# Designing a minibinder for flagellar protein FlgN

Target, FlgN from Myxococcia (possibly a single domain): MNERLFQALAIIRAIEEHSLRMREALAASDLAAASAALAERQRLVSSLVDIDTRALGTAPDQRRGPEDEISKKIKELIASGEALISSFLKARDDIREKRRQNAVAREALRSYLCQDGNSINTRVVDG

Starting minibinder: MSERAERELQRLLDEAVEIRRSYVRLIRTLVPLLSRIGPGDDEGRRERERLLRQADRLERILEASERARAA

Predicted starting complex, target first:
């Protein structure tokens, strides 16, 4: 087996492990764990990119066994990346919605506290 | 309270960019390998072309997002 092919497959498996860790962390709303898993995933992606892929495989019509395995793994990695992007965008959208709701609540509270001295008048009427 | 939540949101937004950048790099690194490994049938070629177009689209979105953030 080509050593670079073995390296690429090992790195692909590690990327998939950290992608799963990210999805689990996002599902648990643990953004710190998700961030740590992403950082590892990014480092592994850089390592995979650094492998000279021209040394992987031969002309397409000459070898099929090992190239079929890595082709399958590449397709799986791309699909898992799409799922991961969707999970992260959903988490981002959920946070943006919370931020918008908080801004509306702050503005409503500020209006009550500042408008026409109503808060002072309601406090004075004890009796 | 809202300052901590704002820092976490900004971190998540930055990390969403990094996920998409890594996806673009993976496609651009690995799809040419698929072209060398696989047969030249039309279905495989169309799939590889679709992935490359998706990477180009995501890169344009990332570039637009970076310009808006720098403004």
């Amino acid at each position: 087996m080509n050593e670079r092919l073995f390296q690429a497959l090992a790195i692909i498996r590690a990327i998939e492990e950290h992608s799963l860790r990210m999805r689990e962390a996002l599902a648990a709303s643990d953004l710190a764990a998700a961030s740590a898993a992403l950082a590892e995933r990014q480092r592994l992606v850089s390592s995979l990119v650094d492998i000279d892929t021209r040394a992987l495989g031969t002309a397409p019509d000459q070898r099929r066994g090992p190239e079929d395995e890595i082709s399958k793994k590449i397709k799986e990695l791309i699909a898992s990346g799409e799922a991961l992007i969707s999970s992260f965008l959903k988490a981002r959208d959920d946070i943006r919605e919370k931020r918008r709701q908080n801004a509306v609540a702050r503005e409503a509270l500020r209006s009550y506290l500042c408008q026409d001295g109503n808060s002072i008048n309601t406090r004075v009427v004890d009796g | 309270m809202s300052e901590r939540a704002e820092r976490e949101l900004q971190r998540l937004l930055d990390e969403a960019v990094e996920i998409r950048r890594s996806y673009v790099r993976l496609i651009r690194t690995l799809v040419p390998l698929l072209s060398r490994i696989g047969p030249g049938d039309d279905e495989g070629r169309r799939e590889r072309e679709r992935l490359l177009r998706q990477a180009d689209r995501l890169e344009r979105i990332l570039e637009a997002s970076e310009r808006a953030r720098a403004a």

Nothing here has been measured: the structures and all changes in binding are computed predictions.

## Round 1: R25A and R36N

What happens when two arginines in the binder's first helix are shortened, through R25A and R36N?

Prediction: The pair is expected to hurt binding, so the starting design remains the parent sequence. Binder R25 lies against target V45 and hydrogen-bonds to S46, while alanine only grazes V49. Binder R36 reaches the target's T53 backbone and R54, which asparagine merely brushes. Binder E18 and S22 gain hydrogen bonds to target Q42, but Y23 loses its bond to target E82. Neither replacement can be blamed individually.

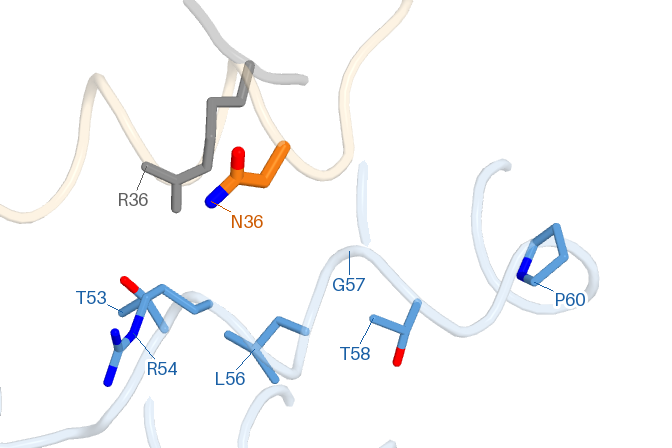
R36N near target T53, R54 and G57, with the old side chain gray, the new one orange and target residues blue. Dashes in these pictures mark polar contacts in a single prediction; the discussion ignores those that don't recur across predictions.

## Round 2: Q54H

How does Q54H, in the binder's second helix, affect binding?

Prediction: It is predicted to be tolerated, with no gain, and is not kept. The glutamine hydrogen-bonds to target E82, whereas histidine finds no lasting partner. That bond therefore seems to contribute little.

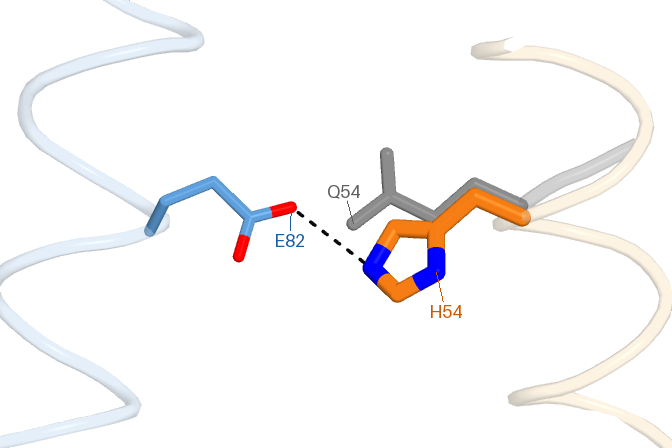
Q54H beside target E82.

## Round 3: R50L

What follows from R50L, which removes a positive charge from the binder's second helix?

Prediction: Binding is expected to stay about level, and the parent sequence stands. The arginine only skims target E82, and leucine makes no stable contact. The binder settles differently: its E3 forms a salt bridge with target R99 and its I27 meets target I78. Binder Y23 leaves target E82 and hydrogen-bonds to R41, a partner that binder S22 loses. These gains and losses may cancel.

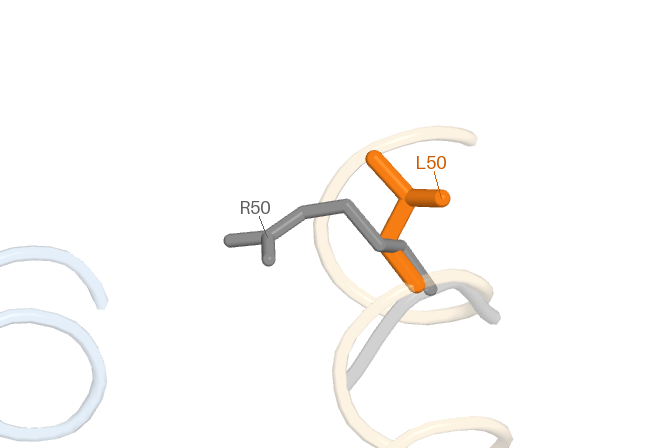
R50L, with the old binder overlaid on the new pose and no target residue near enough to draw.

## Round 4: A16I

What does A16I do, midway along the binder's first helix?

Prediction: It is predicted to improve binding greatly, and this design becomes the parent sequence. Alanine touches only target F88. Isoleucine keeps that contact and extends to L89 and R92, whose long carbon chain can also support a nonpolar neighbor. The branched side chain probably fills space that a methyl group leaves empty, burying more hydrophobic surface. Elsewhere, binder L9 gains target R96, binder I37 gains G57, and binder E18 forms a backbone hydrogen bond with Q42.

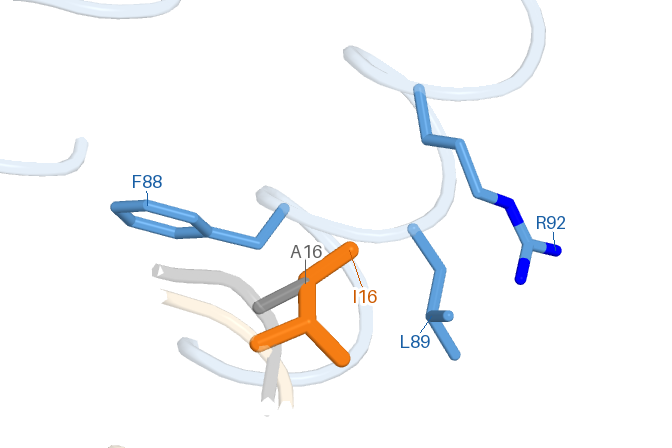
A16I with target F88, L89 and R92.

## Round 5: Y23Q and I37L

How does the binder fare with Y23Q and I37L, both in its first helix?

Prediction: This design is predicted to bind better, and both replacements enter the parent sequence. Binder Y23 spreads across target I78, G81, E82 and I85. The slimmer glutamine stays against G81 and I85 and hydrogen-bonds to the I78 backbone, so its amide has a polar partner in largely nonpolar surroundings. At binder position 37, leucine rests against target E67, where isoleucine meets G57. Binder L33 loses target I74. Either replacement, or both, could supply the gain.

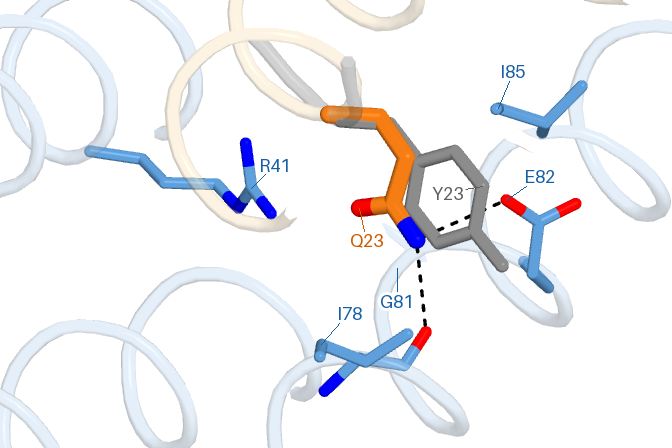
Y23Q among target R41, I78, G81, E82 and I85.

## Round 6: A5L and R36H

What comes of A5L and R36H, near opposite ends of the binder's first helix?

Prediction: Together they are computed to be neutral, and neither is kept. Binder A5 has no regular partner, while leucine reaches target K98. Binder R36 now only brushes target G57, and histidine holds no contact. Binder L12 also picks up target I95, but the added contacts bring no evident benefit.

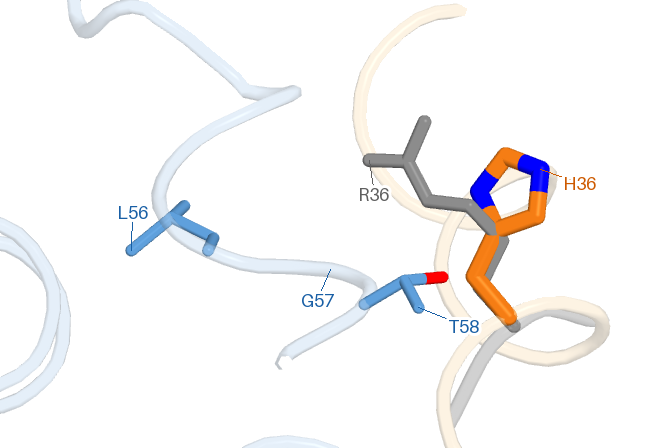
R36H near target L56, G57 and T58.

## Round 7: I19L

Does moving a side-chain branch matter when the binder's first helix receives I19L?

Prediction: Little change in binding is expected, so isoleucine stays. It nestles among target L38, L84, I85 and F88. Leucine retains L38 and F88 but trades L84 and I85 for M22. This hydrophobic pocket apparently accommodates either shape.

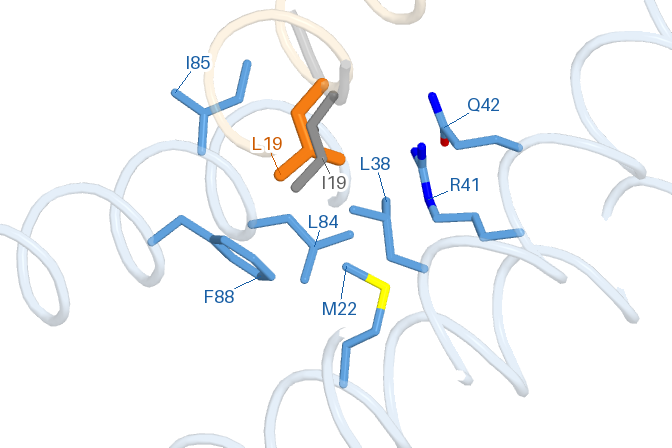
I19L among target M22, L38, L84, I85 and F88.

## Round 8: M1Y and L12F

What is the effect of M1Y at the binder's N-terminus together with L12F in its first helix?

Prediction: The combination is computed to be unfavorable and is dropped. Binder M1 grazes target R106, while tyrosine has no stable partner. Phenylalanine keeps the contacts of binder L12 with target F88, A91 and R92 and adds L26 and L31. However, binder L9 loses target R99 and binder E15 loses F88. The ring may displace its neighbors, although M1Y could also be responsible.

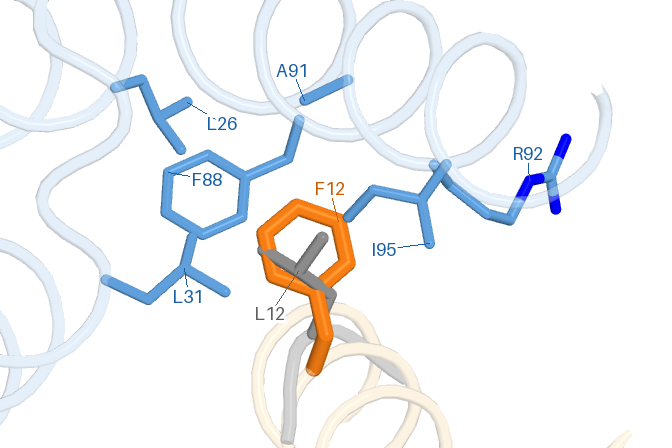
L12F among target L26, L31, F88, A91 and R92.

## Round 9: E15I and R25A

How does the binder respond when E15I and R25A remove two charges from its first helix?

Prediction: The pair is predicted to be tolerated, without improvement, and is set aside. Isoleucine at binder position 15 keeps target L38 and F88 but forfeits the glutamate's hydrogen bond to S35. Binder A25 gives up the arginine's bond to target S46 and only skims V49. Binder L12 gains target L31, while binder E18 bonds to Q42 and meets L38, which binder I19 loses. New nonpolar contacts may offset the missing polar ones.

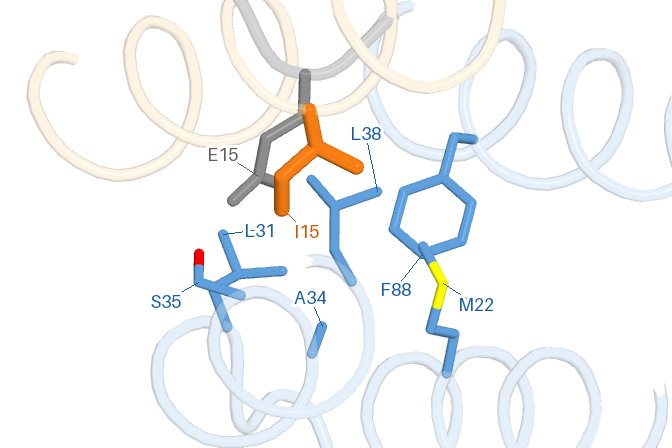
E15I near target L31, S35, L38 and F88.

## Round 10: M1H and I16F

What happens with M1H at the binder's N-terminus and I16F in its first helix?

Prediction: The resulting design is predicted to bind worse, and the parent sequence is retained. Histidine loses the faint contact of binder M1 with target R106. Phenylalanine at binder position 16 keeps target F88 and L89 but exchanges R92 for I85, while binder I19 and R20 both lose I85. The ring plausibly crowds them out, though its effect cannot be separated from that of M1H.

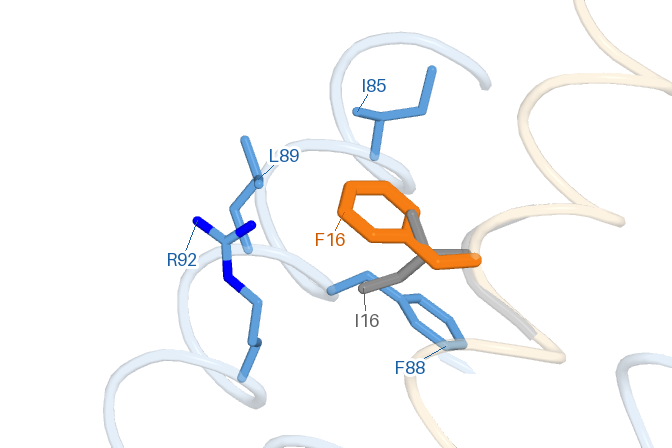
I16F with target I85, F88, L89 and R92.

## Round 11: A55V

What does A55V do in the binder's second helix?

Prediction: It is predicted to impair binding and is discarded. Neither alanine nor valine makes lasting contact with the target, so the contacts do not explain this. Valine favors helices less than alanine does and might disturb the binder's own fold.

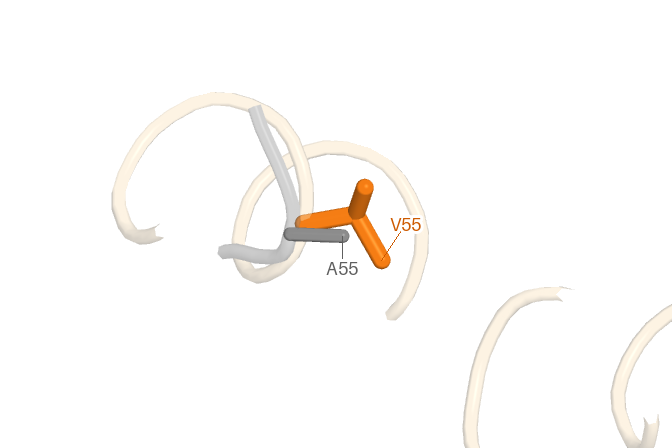
A55V, with no target residue near enough to draw.

## Round 12: R36Q and G38T

How do R36Q, late in the binder's first helix, and G38T, in the following loop, affect binding?

Prediction: They are expected to make little difference and are not adopted. Glutamine drops the slight contact of binder R36 with target G57. Binder G38 grazes target S71, and threonine only brushes D68 and S71, so both positions look peripheral. Binder L9 also loses target R99.

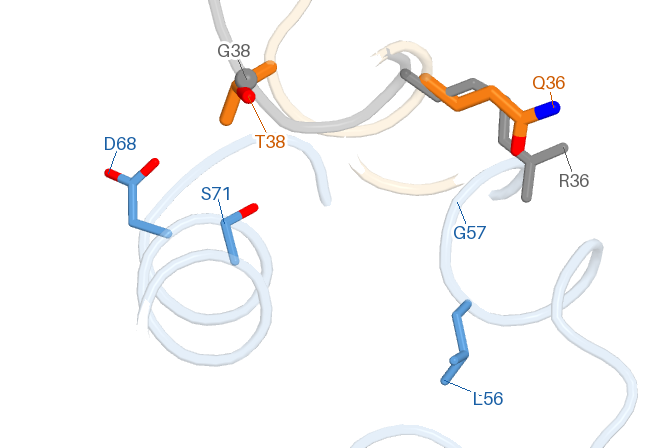
R36Q and G38T near target L56, G57, D68 and S71.

## Round 13: E15L and E18M

What if E15L and E18M make two acidic positions in the binder's first helix nonpolar?

Prediction: The computed effect is about neutral, leaving the parent sequence unchanged. Leucine at binder position 15 lies against target L31 and S35, without the glutamate's S35 hydrogen bond or its contacts with L38 and F88. Binder M18 only skims target L38, and the backbone hydrogen bond with Q42 disappears. Binder L12, S22 and L30 gain contacts with target L31, Q42 and I78, respectively, while binder E6 loses its salt bridge to R99. The exchanges seem to balance.

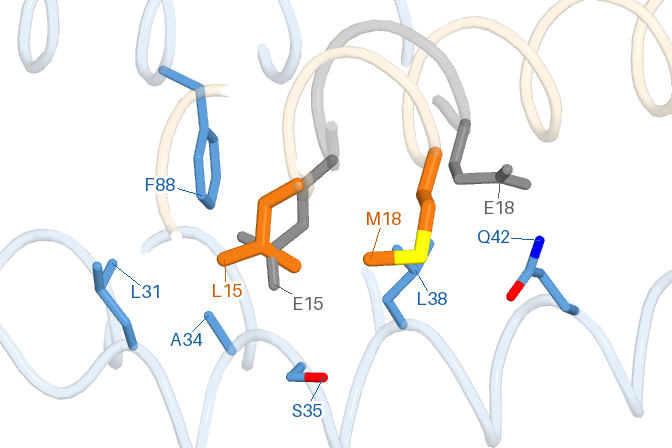
E15L and E18M near target L31, S35, L38, Q42 and F88.

## Round 14: R36H

What does the binder replacement R36H do alone?

Prediction: It is predicted to leave binding much the same and is not kept. As in round 6, the light touch on target G57 vanishes and binder L12 gains target I95. In this parent sequence, the arginine appears dispensable.

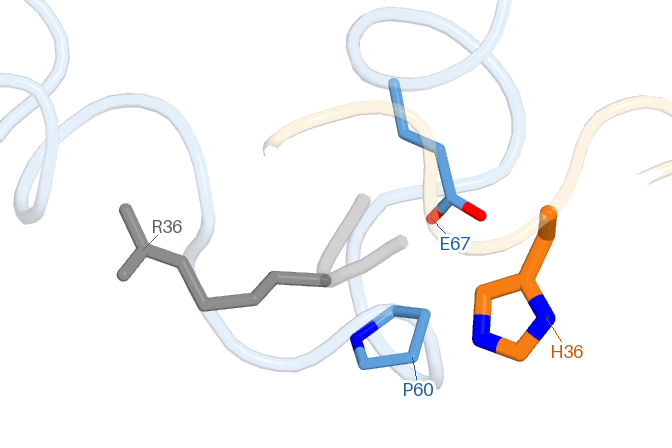
R36H near target P60 and E67, with the old binder overlaid on the new pose.

## Round 15: L26I

How does L26I fare in the binder's first helix?

Prediction: The replacement is predicted to be tolerated but no better, so leucine stays. Both side chains sit against target V45 and L77, and binder L12 again gains target I95. Hydrophobic bulk probably matters more here than the position of the branch.

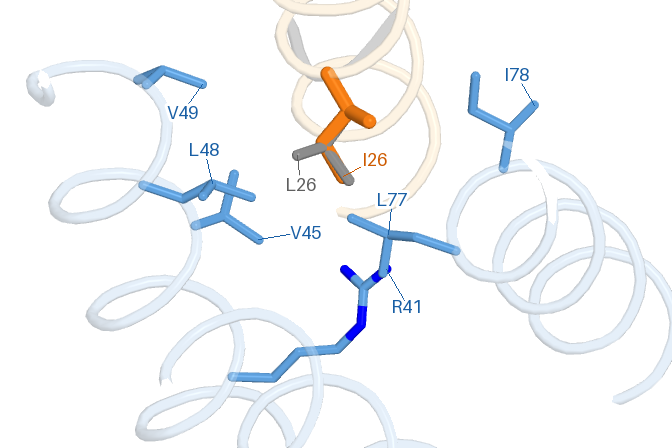
L26I near target V45, L48, V49 and L77.

## Round 16: R11G and L58I

What results from R11G in the binder's first helix and L58I in its second?

Prediction: No appreciable change in binding is expected, and neither carries forward. Binder R11 just reaches target S35, which glycine cannot do. Binder L58 brushes target E82 and I85, and isoleucine brushes only E82. Binder L37 gains target I70. The lost contacts are marginal, which may explain the indifference.

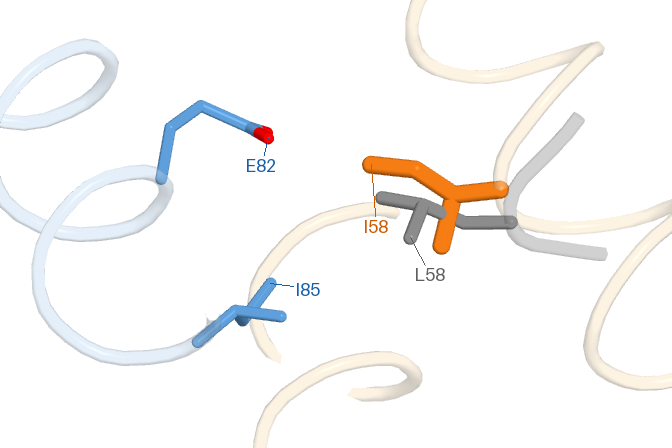
L58I near target E82 and I85.

## Round 17: G38F

What happens when G38F puts an aromatic ring in the binder's loop?

Prediction: It is computed to be neutral, and glycine is retained. Glycine scarcely meets target S71, whereas phenylalanine lies against E67 and S71. Binder L12 gains target I95, but binder L34 loses K75. This polar edge of the target probably offers little reward for a hydrophobic ring.

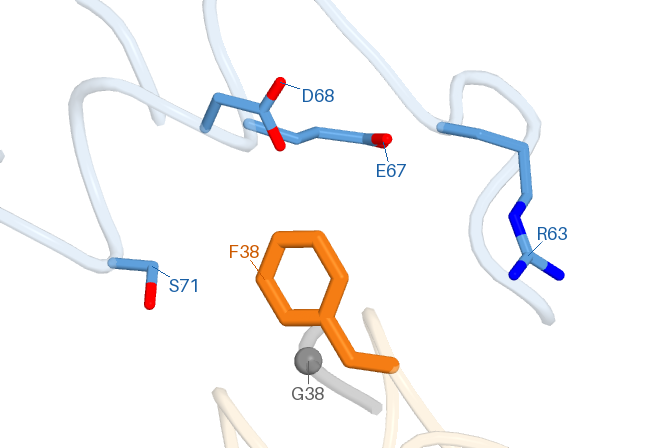
G38F near target R63, E67, D68 and S71.

## Round 18: E15I

How does the binder replacement E15I behave without R25A?

Prediction: Alone, it is expected neither to help nor to hurt, and it is not adopted. Isoleucine again keeps target L38 and F88 while losing the S35 hydrogen bond, and binder L12, E18 and I19 rearrange their contacts as in round 9. The similar outcomes suggest that binder R25 and its bond to target S46 also contribute little in this parent sequence.

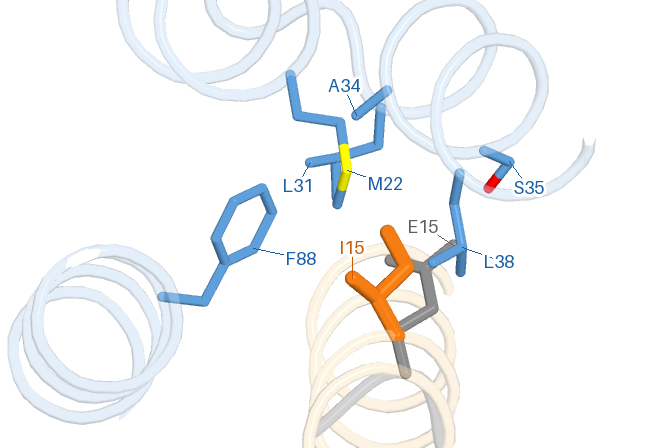
E15I near target L31, S35, L38 and F88.

## Round 19: I16A

What does I16A do, restoring the binder's original alanine now that Q23 and L37 are present?

Prediction: The reversal is predicted to be damaging, so isoleucine stays. Alanine retains target L89 but loses F88 and R92, and a new contact between binder A5 and target R99 does not compensate. Together with round 4, this supports the inference that isoleucine fills space that alanine cannot.

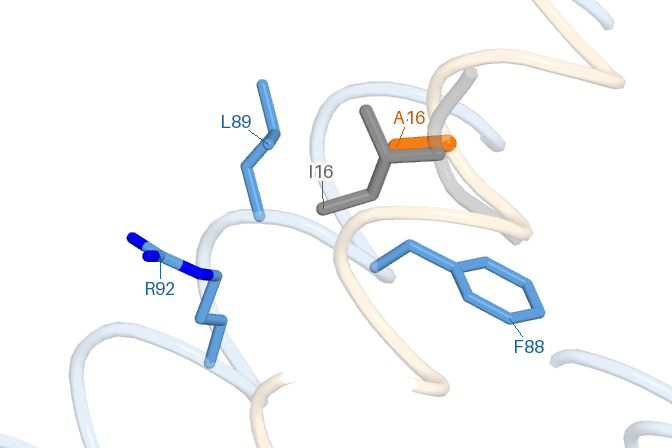
I16A with target F88, L89 and R92.

## The final design

The best design overall is that of round 5, carrying A16I, Y23Q and I37L. It is predicted to bind far better than the starting design, and its interface is modelled with confidence.

Final minibinder: MSERAERELQRLLDEIVEIRRSQVRLIRTLVPLLSRLGPGDDEGRRERERLLRQADRLERILEASERARAA

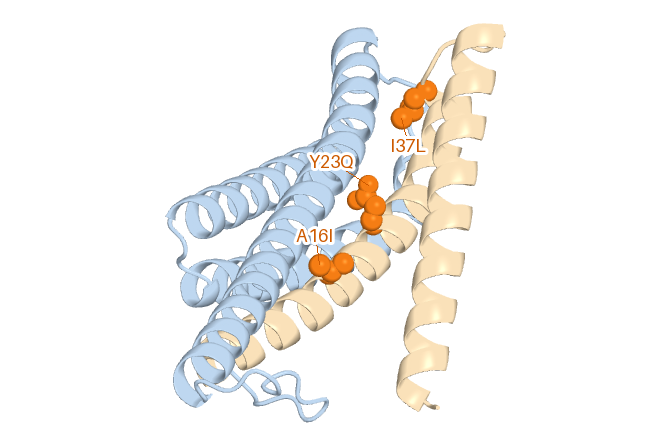
The final complex, with the target pale blue, the binder pale orange and the side chains that differ from the start as orange spheres.

## What FlgN wants from a binder

The predictions favor a long helix that lays aliphatic side chains along the target's helices. The clearest preference is isoleucine at binder position 16, against target F88, L89 and R92. Around it, binder L9, L12, L13 and I19 cover a surface that includes target L38, I85, F88, A91, R92 and I95. Farther along, binder L26, I27, L30 and L34 meet target V45, L48, I74, L77 and I78. Positions 19 and 26 accept either leucine or isoleucine.

Binder Q23, hydrogen-bonded to the target's I78 backbone, and binder L37, against target E67, are favored as a pair. The polar contacts of binder E15, E18, R25 and Q54 appear replaceable, and added bulk at binder positions 5 and 38 brings no predicted gain.

The predictions argue against alanine at binder position 16 and valine at 55. They also suggest caution with phenylalanine at 12 or 16, though each appears only alongside an M1 replacement, and with combining R25A and R36N.